The target, a bacterial OsmC family protein, had this sequence: MPTELTIQAIHQGGMHFIAGDGDHAVSMDYPLKPGEKGAGLTPLRMLLSSLAVCGGSAVGLLLQRMHQPLTGLTVNARGLRRDEHPTVLTEISLEFVIKGAVDPAVLAKVLNQCEQQLCPVWHMLKAGTPITYCFRVVND

The starting design, a minibinder of 65 residues, had this sequence: SIEVEYLYKPNGKSGRGTLRIRVRRRDENGEVKEEEVEITLSPDDDLSEISKEYTRLLLRKLLNQ

A model of the two together, with the target as the first chain:
């Protein structure tokens, strides 16, 4: 049976919204003037954040289940935003930075599974925007 | 201490892409010595075998300096 996910985004003034599901919330905003940071990430940056977290959590879970000695995991997401309206991201790149004695061959298989099957955000976004990735494994 | 870094950039297909391996050693004086190689992977290449072979080669070169 499919499930329904819902959120509510509530205007706070200006372009500032708080979006949540009753238990958890995030603040999103736009800087109104150059140099201002606003009260939260912009929606496009939240989209990149959602992708990075979806990919990262899937990778982390699989590496733990495969007994890889993970000591650190960071996902760097970059999107190229065009200057023609709508100013969409025309390509996205992900860099998975893994710390620990993780086998790069295992990580390559894990990432392929995340892209193909285990990360719904990645699967949804790649239909409309090219997404590439690379990884780094750092052992010390 | 010795640090090993693998940087893998896939080229669209599983098993293709580039793999960079870098091995670094920091001595007690803080000086860093490193060796690295970048390998273009073909579909016939075994990433597990290649990463092990070249890491061993780089470690040998690093420790013989």
């Amino acid at each position: 049976m499919p499930t329904e996910l819902t959120i509510q985004a509530i205007h706070q003034g200006g372009m500032h919204f708080i979006a949540g599901d009753g238990d958890h919330a995030v603040s999103m905003d736009y800087p109104l003037k150059p140099g201002e940071k606003g009260a939260g990430l912009t929606p496009l940056r939240m989209l990149l954040s959602s992708l990075a977290v979806c990919g990262g959590s899937a990778v982390g879970l699989l590496l733990q289940r495969m007994h890889q000695p993970l000591t650190g995991l960071t996902v760097n997401a970059r999107g190229l935003r065009r200057d023609e309206h709508p100013t969409v991201l025309t390509e996205i790149s992900l860099e998975f930075v893994i710390k620990g004695a993780v086998d790069p061959a295992v990580l390559a298989k894990v990432l392929n599974q995340c892209e193909q099957q285990l990360c719904p955000v990645w699967h949804m976004l790649k239909a409309g925007t090219p997404i590439t990735y690379c990884f780094r494994v750092v052992n010390d | 201490s010795i640090e090993v870094e693998y940087l893998y950039k896939p080229n669209g297909k599983s098993g293709r892409g580039t793999l960079r391996i870098r091995v670094r050693r920091r001595d007690e004086n803080g000086e860093v010595k490193e060796e690295e190689v970048e390998i273009t992977l073909s579909p016939d290449d075994d990433l597990s075998e290649i990463s092990k072979e070249y890491t061993r080669l780089l470690l040998r070169k690093l420790l013989n300096q």

The site was the target strand running from Y133 to N139, the loop residue D140 beyond it, and a helical patch formed by P104, A105 and A108. All residues numbered above 100 here are the target's, and the rest are the binder's. The binder's first strand paired with the target strand through backbone hydrogen bonds, V4 to N139, Y6 to V137 and Y8 to F135, while L47 in its helix rested on A105. All structures and binding effects described here were computed, not measured. Each variant was built on the best design so far, called the template.

The first variant changed E to K at position 3 and K to E at position 9, both in the first strand. E3 had lain against V138 and the like-charged D140, and K9 against C134. Predicted binding was about the same, and the template was kept. K3 only grazed N139 and D140, while E9 still touched C134. Any relief from charge repulsion may have been offset by lost packing on V138.

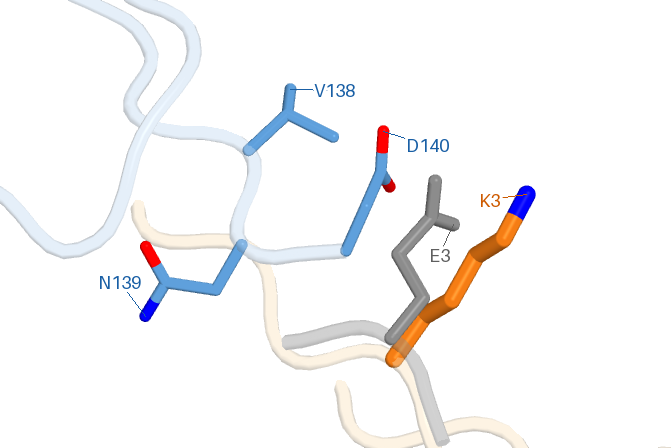
E to K at position 3, with the old side chain in gray, the new one in orange, and target residues V138, N139 and D140 in blue. Dashes in these pictures mark polar contacts in a single prediction; the text goes by what most predictions agree on, which may be fewer bonds.

The next variant combined E to R at position 5 with K to Q at position 9. E5 had formed a salt bridge with R136 and also touched V138; K9 lay on C134. The variant ranked lower and could not be placed reliably on the target. Since position 9 had seemed tolerant, the likelier cause was R5, which would face R136 with another positive charge.

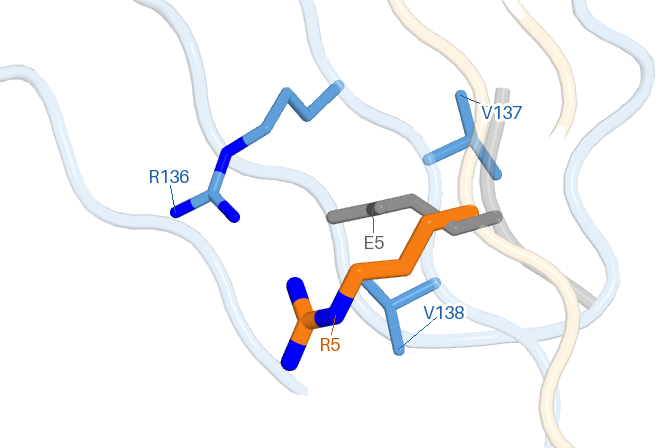
E to R at position 5 near target R136, V137 and V138, with the variant superimposed on the template's pose.

E to Q at position 3 was then paired with V to I at position 4. E3 sat by V138 and D140, and V4 bonded to N139 through its backbone. This variant was predicted to bind better and became the template. Q3 stayed on V138 and hydrogen-bonded to D140, while I4 preserved the backbone bond. Replacing a repelling carboxylate with a neutral amide of similar size plausibly helped, although the two mutations were not tested separately.

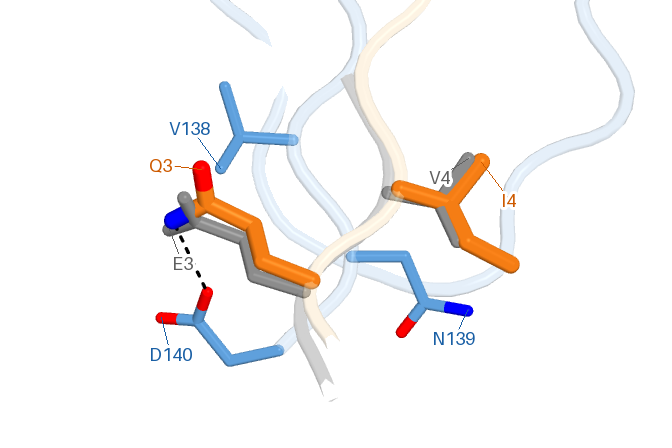
E to Q at position 3 and V to I at position 4, beside target V138, N139 and D140.

Four mutations came together next: K to V at position 9, L to F at 19, K to H at 33 and E to R at 49. Only K9, on C134, had been in steady contact; the others lay in the second strand, third strand and helix, respectively. The modelled interaction got stronger, and all four were carried forward. V9 still met C134, F19 now reached P104, and H33 and R49 made no lasting contact. Valine suits strands and aromatic rings pack well on proline, so either may have contributed.

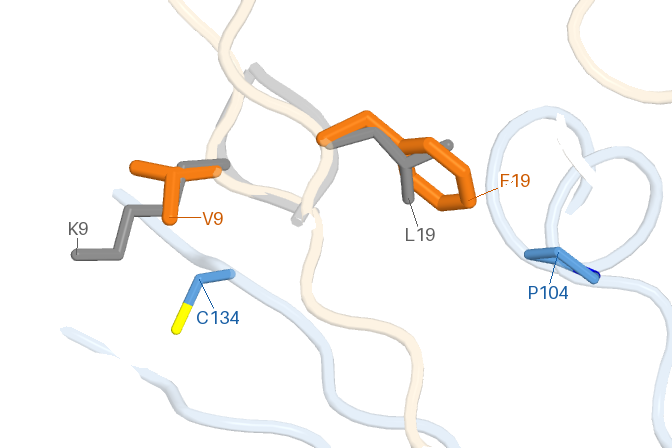
K to V at position 9 and L to F at position 19, with target P104 and C134.

Another variant changed L to V at position 7 and F to W at position 19, where L7 had leaned on R136 and F19 on P104. It came out far behind in the prediction, with no dependable bound structure. Tryptophan may have been too bulky or valine too short, but no contacts were available to decide.

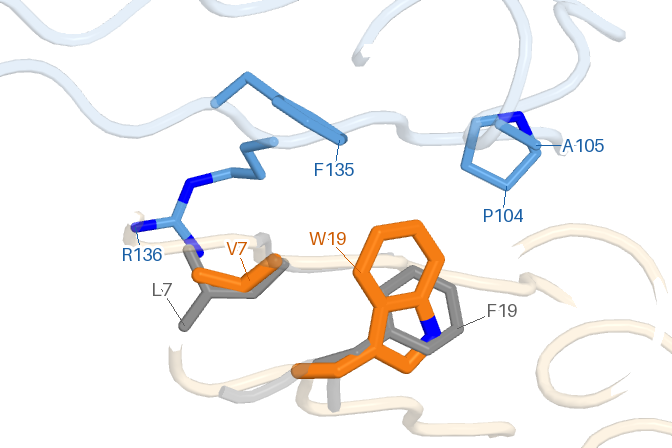
F to W at position 19 and L to V at position 7, with target P104, A105, F135 and R136.

The loop mutations G to P at position 12 and S to T at 14 were joined by the helix mutations L to F at 47 and S to N at 51. G12 had no steady contact, S14 brushed N112, L47 rested on A105, and S51 grazed D103 and P104. The set was predicted to impair binding. Yet F47 spread over P104, A105 and A108, and N51 met P104, while neither loop residue engaged the target. These added contacts did not explain the loss; proline might have strained the loop.

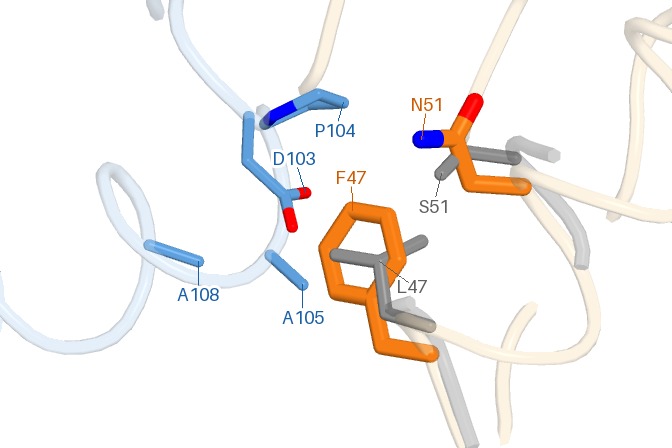
L to F at position 47 and S to N at position 51, facing target D103, P104, A105 and A108.

The following variant carried I to K at position 2, Q to M at 3, Y to I at 6 and S to D at 14. I2 and S14 had made only glancing contacts, whereas Q3 engaged V138 and D140, and Y6 lay across P104 and V137. It ranked much lower, and its position on the target was uncertain. Loss of the Y6 ring or the Q3 hydrogen bond was a plausible cause, though neither was isolated.

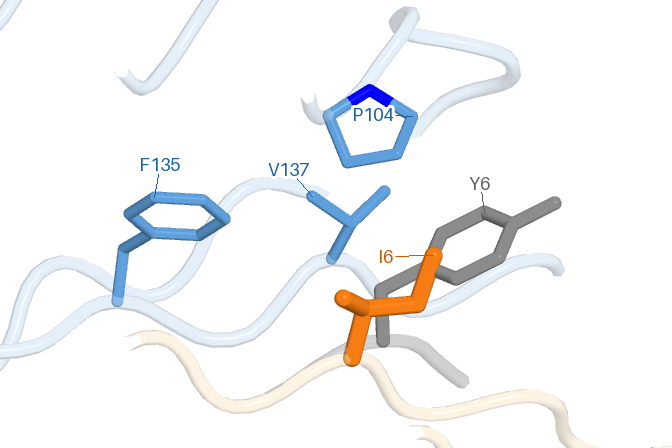
Y to I at position 6, among target P104, F135 and V137.

E to V at position 38, in the third strand, was tried with S to A at position 48, in the helix. E38 had no regular target partner, and S48 lightly touched D103 and A105. The variant came out ahead in the prediction and replaced the template. V38 remained out of contact and A48 merely brushed A105, so the interface offered no explanation. Because valine favors strands and alanine helices, the pair may have steadied the binder's own fold.

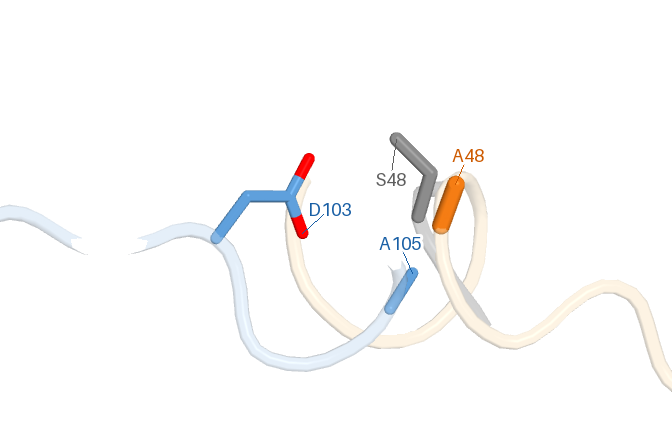
S to A at position 48, near target D103 and A105.

Next came S to Y at position 14 and R to E at position 20. S14 had grazed N112, and R20, in the second strand, sat near the similarly charged R136. The ranking was essentially unchanged, and neither mutation was kept. Y14 lay against A108, K109 and N112, E5 picked up packing on V138, and E20 had no steady partner. Extra contact and the removal of a like-charge pairing thus brought no clear predicted gain.

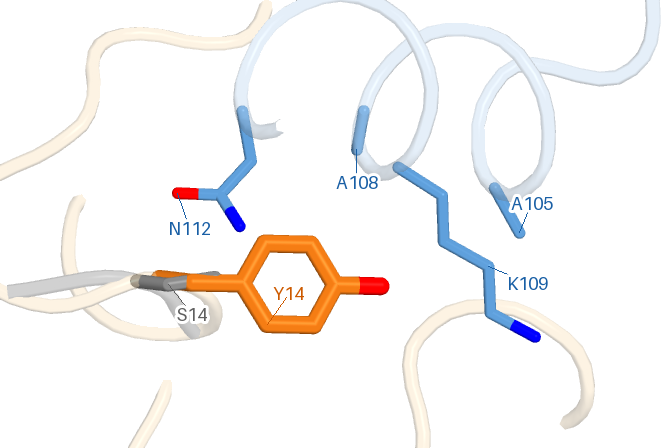
S to Y at position 14, with target A105, A108, K109 and N112.

P to S at position 10 was combined with S to D at position 14. P10, at the end of the first strand, had rested against Y133, while S14 just reached N112. The modelled interaction got much weaker. S10 scarcely met Y133, D14 made no steady contact, and Y8 lost its packing on A108. Proline's rigid ring may have both covered Y133 and held the strand in place, although the aspartate could share the blame.

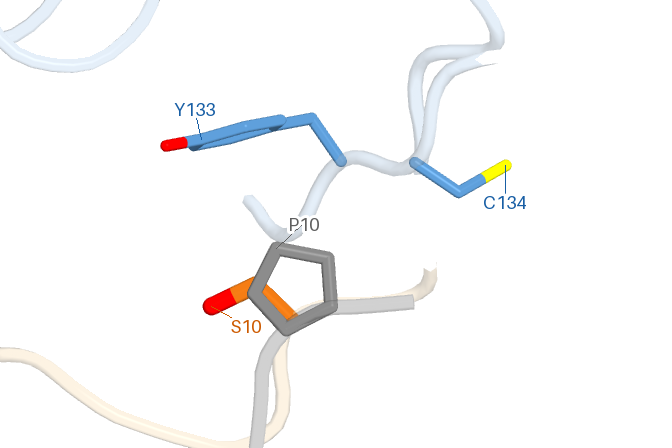
P to S at position 10, beside target Y133 and C134.

A further variant changed I to M at position 2 and L to Y at position 47. I2 had skimmed N139 and D140, and L47 sat on A105. It was predicted to bind far worse, and no reliable complex emerged. Tyrosine may have been too large or too polar for this small nonpolar patch; a size limit would also fit the earlier result with F47.

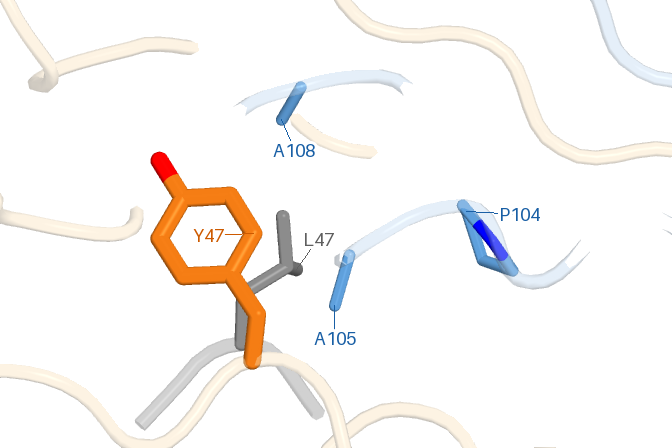
L to Y at position 47, facing target P104, A105 and A108.

I to F at position 4 was then tested with F to D at position 19. I4 had shared a backbone hydrogen bond with N139, and F19 covered P104. The variant ranked far lower and lacked a trustworthy binding pose. Aspartate would put a charge where a ring had made nonpolar contact, a likely penalty, and F4 might also have crowded the binder's fold.

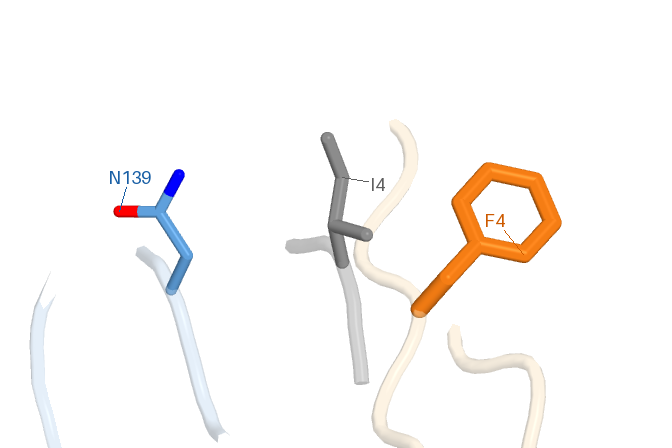
I to F at position 4 near target N139, with the variant overlaid on the template's pose.

Another pair was I to R at position 2 and L to A at position 7. In this template both made light contacts, I2 with N139 and D140, and L7 with F135 and R136. The variant came out behind in the prediction. The new residues kept those light contacts, but E5 shifted its packing from R136 to V138, and R20 no longer lay near R136. Leucine may have helped organize the side chains around that target arginine.

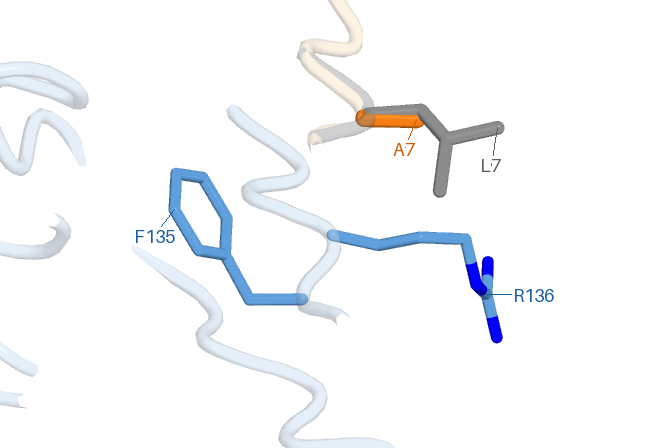
L to A at position 7, beside target F135 and R136.

Q to Y at position 3 accompanied L to A at position 47. Q3 had touched V138 and hydrogen-bonded to D140, while L47 lay on A105. These mutations were predicted to impair binding severely. Y3 lay against V138 and D140 without the hydrogen bond, and A47 hardly reached A105. Either loss could have mattered, since one loosened the hold on the target's strand end and the other on its helix.

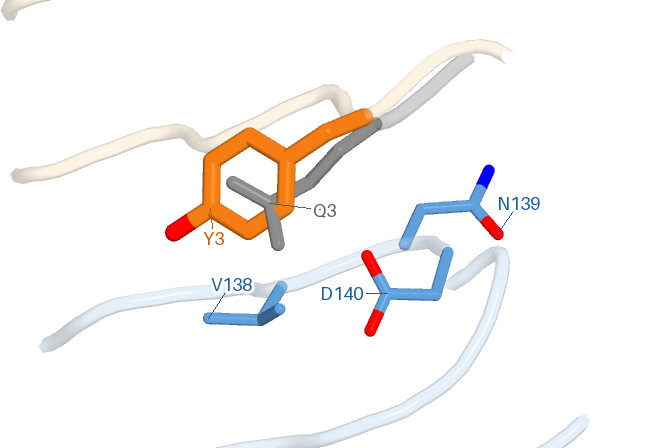
Q to Y at position 3, with target V138, N139 and D140.

Within the first strand, I to L at position 4 was combined with L to N at position 7. I4 had bonded to the N139 backbone, and L7 grazed F135 and R136. The variant ranked lower. L4 kept the bond, N7 settled against R136 and E5 gained packing on V138, so the contacts gave no clear reason. Each new residue favors strands less than its predecessor, which may have destabilized the pairing.

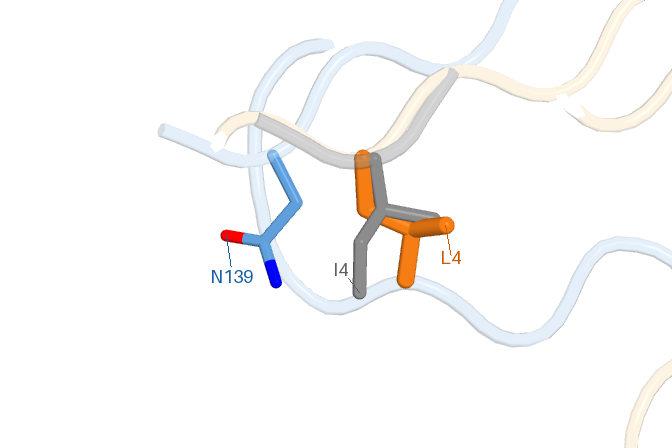
I to L at position 4, beside target N139.

The next mutations were Y to V at position 6 and F to V at position 19. Both rings had touched P104, and Y6 also lay on V137. The modelled interaction got far weaker. V6 retained the backbone bond and the P104 contact but lost its packing on V137, and V19 fell out of steady contact. Backbone pairing apparently needed support from side chains large enough to fill the space beside the target helix.

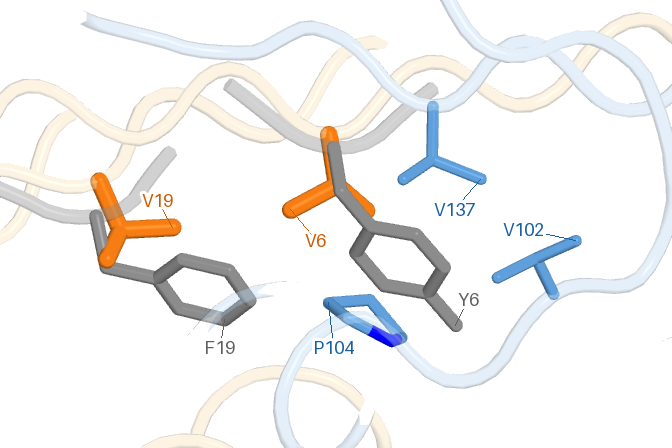
Y to V at position 6 and F to V at position 19, with target V102, P104 and V137.

I to F at position 2 was paired with P to R at position 10. I2 had brushed N139 and D140, and P10 rested on Y133. The variant was predicted to bind worse. F2 remained peripheral, R10 formed a salt bridge with E115 and a hydrogen bond to Y133, and Q3 added packing on D140. However, Y8 lost A108, as it had in the S10 variant, suggesting that new polar bonds could not replace proline's shaping of the strand.

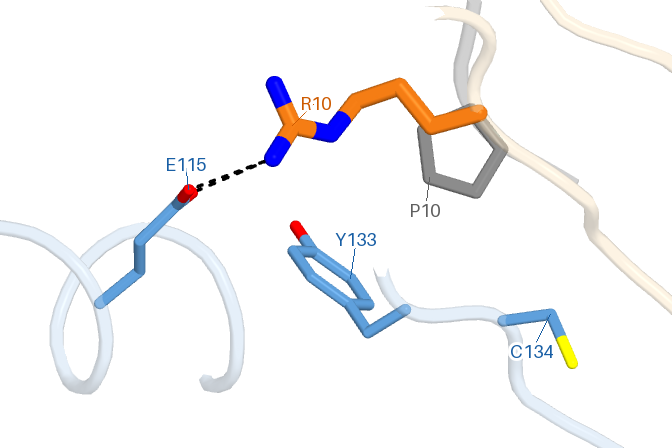
P to R at position 10, with target E115, Y133 and C134.

G to A at position 17, in the second strand, was tried with K to R at position 52, in the helix. Neither old residue had steadily touched the target. The variant ranked higher, and both mutations were kept. Neither new residue made steady contact, and E5 lost its packing on R136 while retaining the salt bridge, so the contacts did not explain the gain. Replacing a flexible glycine may have stiffened the binder's sheet, though R52 could also have contributed.

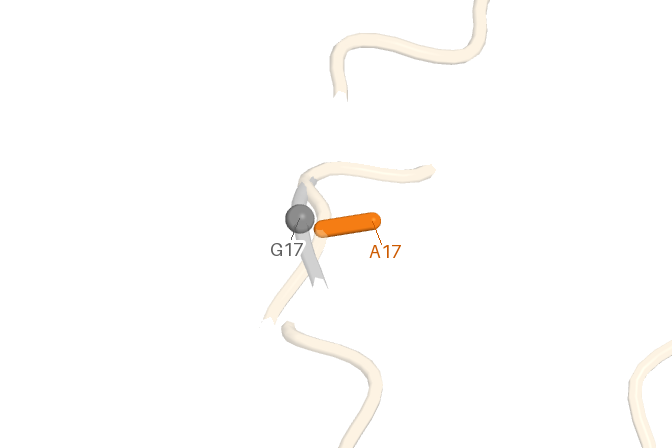
G to A at position 17, with no target residue near enough to be drawn.

That variant was the best overall, ranking far above the starting design with a confidently predicted interface. It carried Q3, I4, V9, A17, F19, H33, V38, A48, R49 and R52 as its accumulated changes.

Its sequence was: SIQIEYLYVPNGKSGRATFRIRVRRRDENGEVHEEEVVITLSPDDDLARISREYTRLLLRKLLNQ

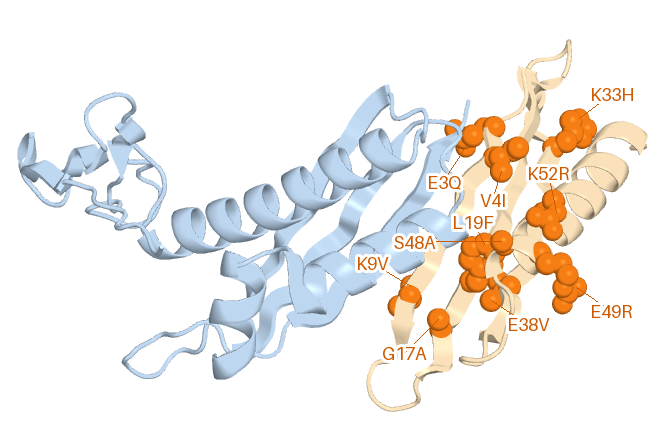
The final complex, with the target in pale blue, the binder in pale orange, and side chains that differ from the start as orange spheres.

For this target, the predictions favored a binder strand that paired with N139, V137 and F135 through the backbone at positions 4, 6 and 8. Along it they favored a neutral amide at position 3 for D140, isoleucine at 4, an acid at 5 and leucine at 7 for R136, valine at 9 on C134, and proline at 10 against Y133. The target's helical patch was best served by tyrosines at 6 and 8, phenylalanine at 19 and a medium-sized aliphatic side chain, leucine, at 47. Away from the main contacts, residues suited to the binder's own fold accompanied predicted gains.

The predictions disfavored variants with a positive charge at position 5, smaller residues at 6 or 7, no proline at 10, a small, charged or oversized residue at 19, or an aromatic or very short side chain at 47. Because the mutations always came in groups, these preferences remained inferences, and additional contacts alone were no guarantee of better predicted binding.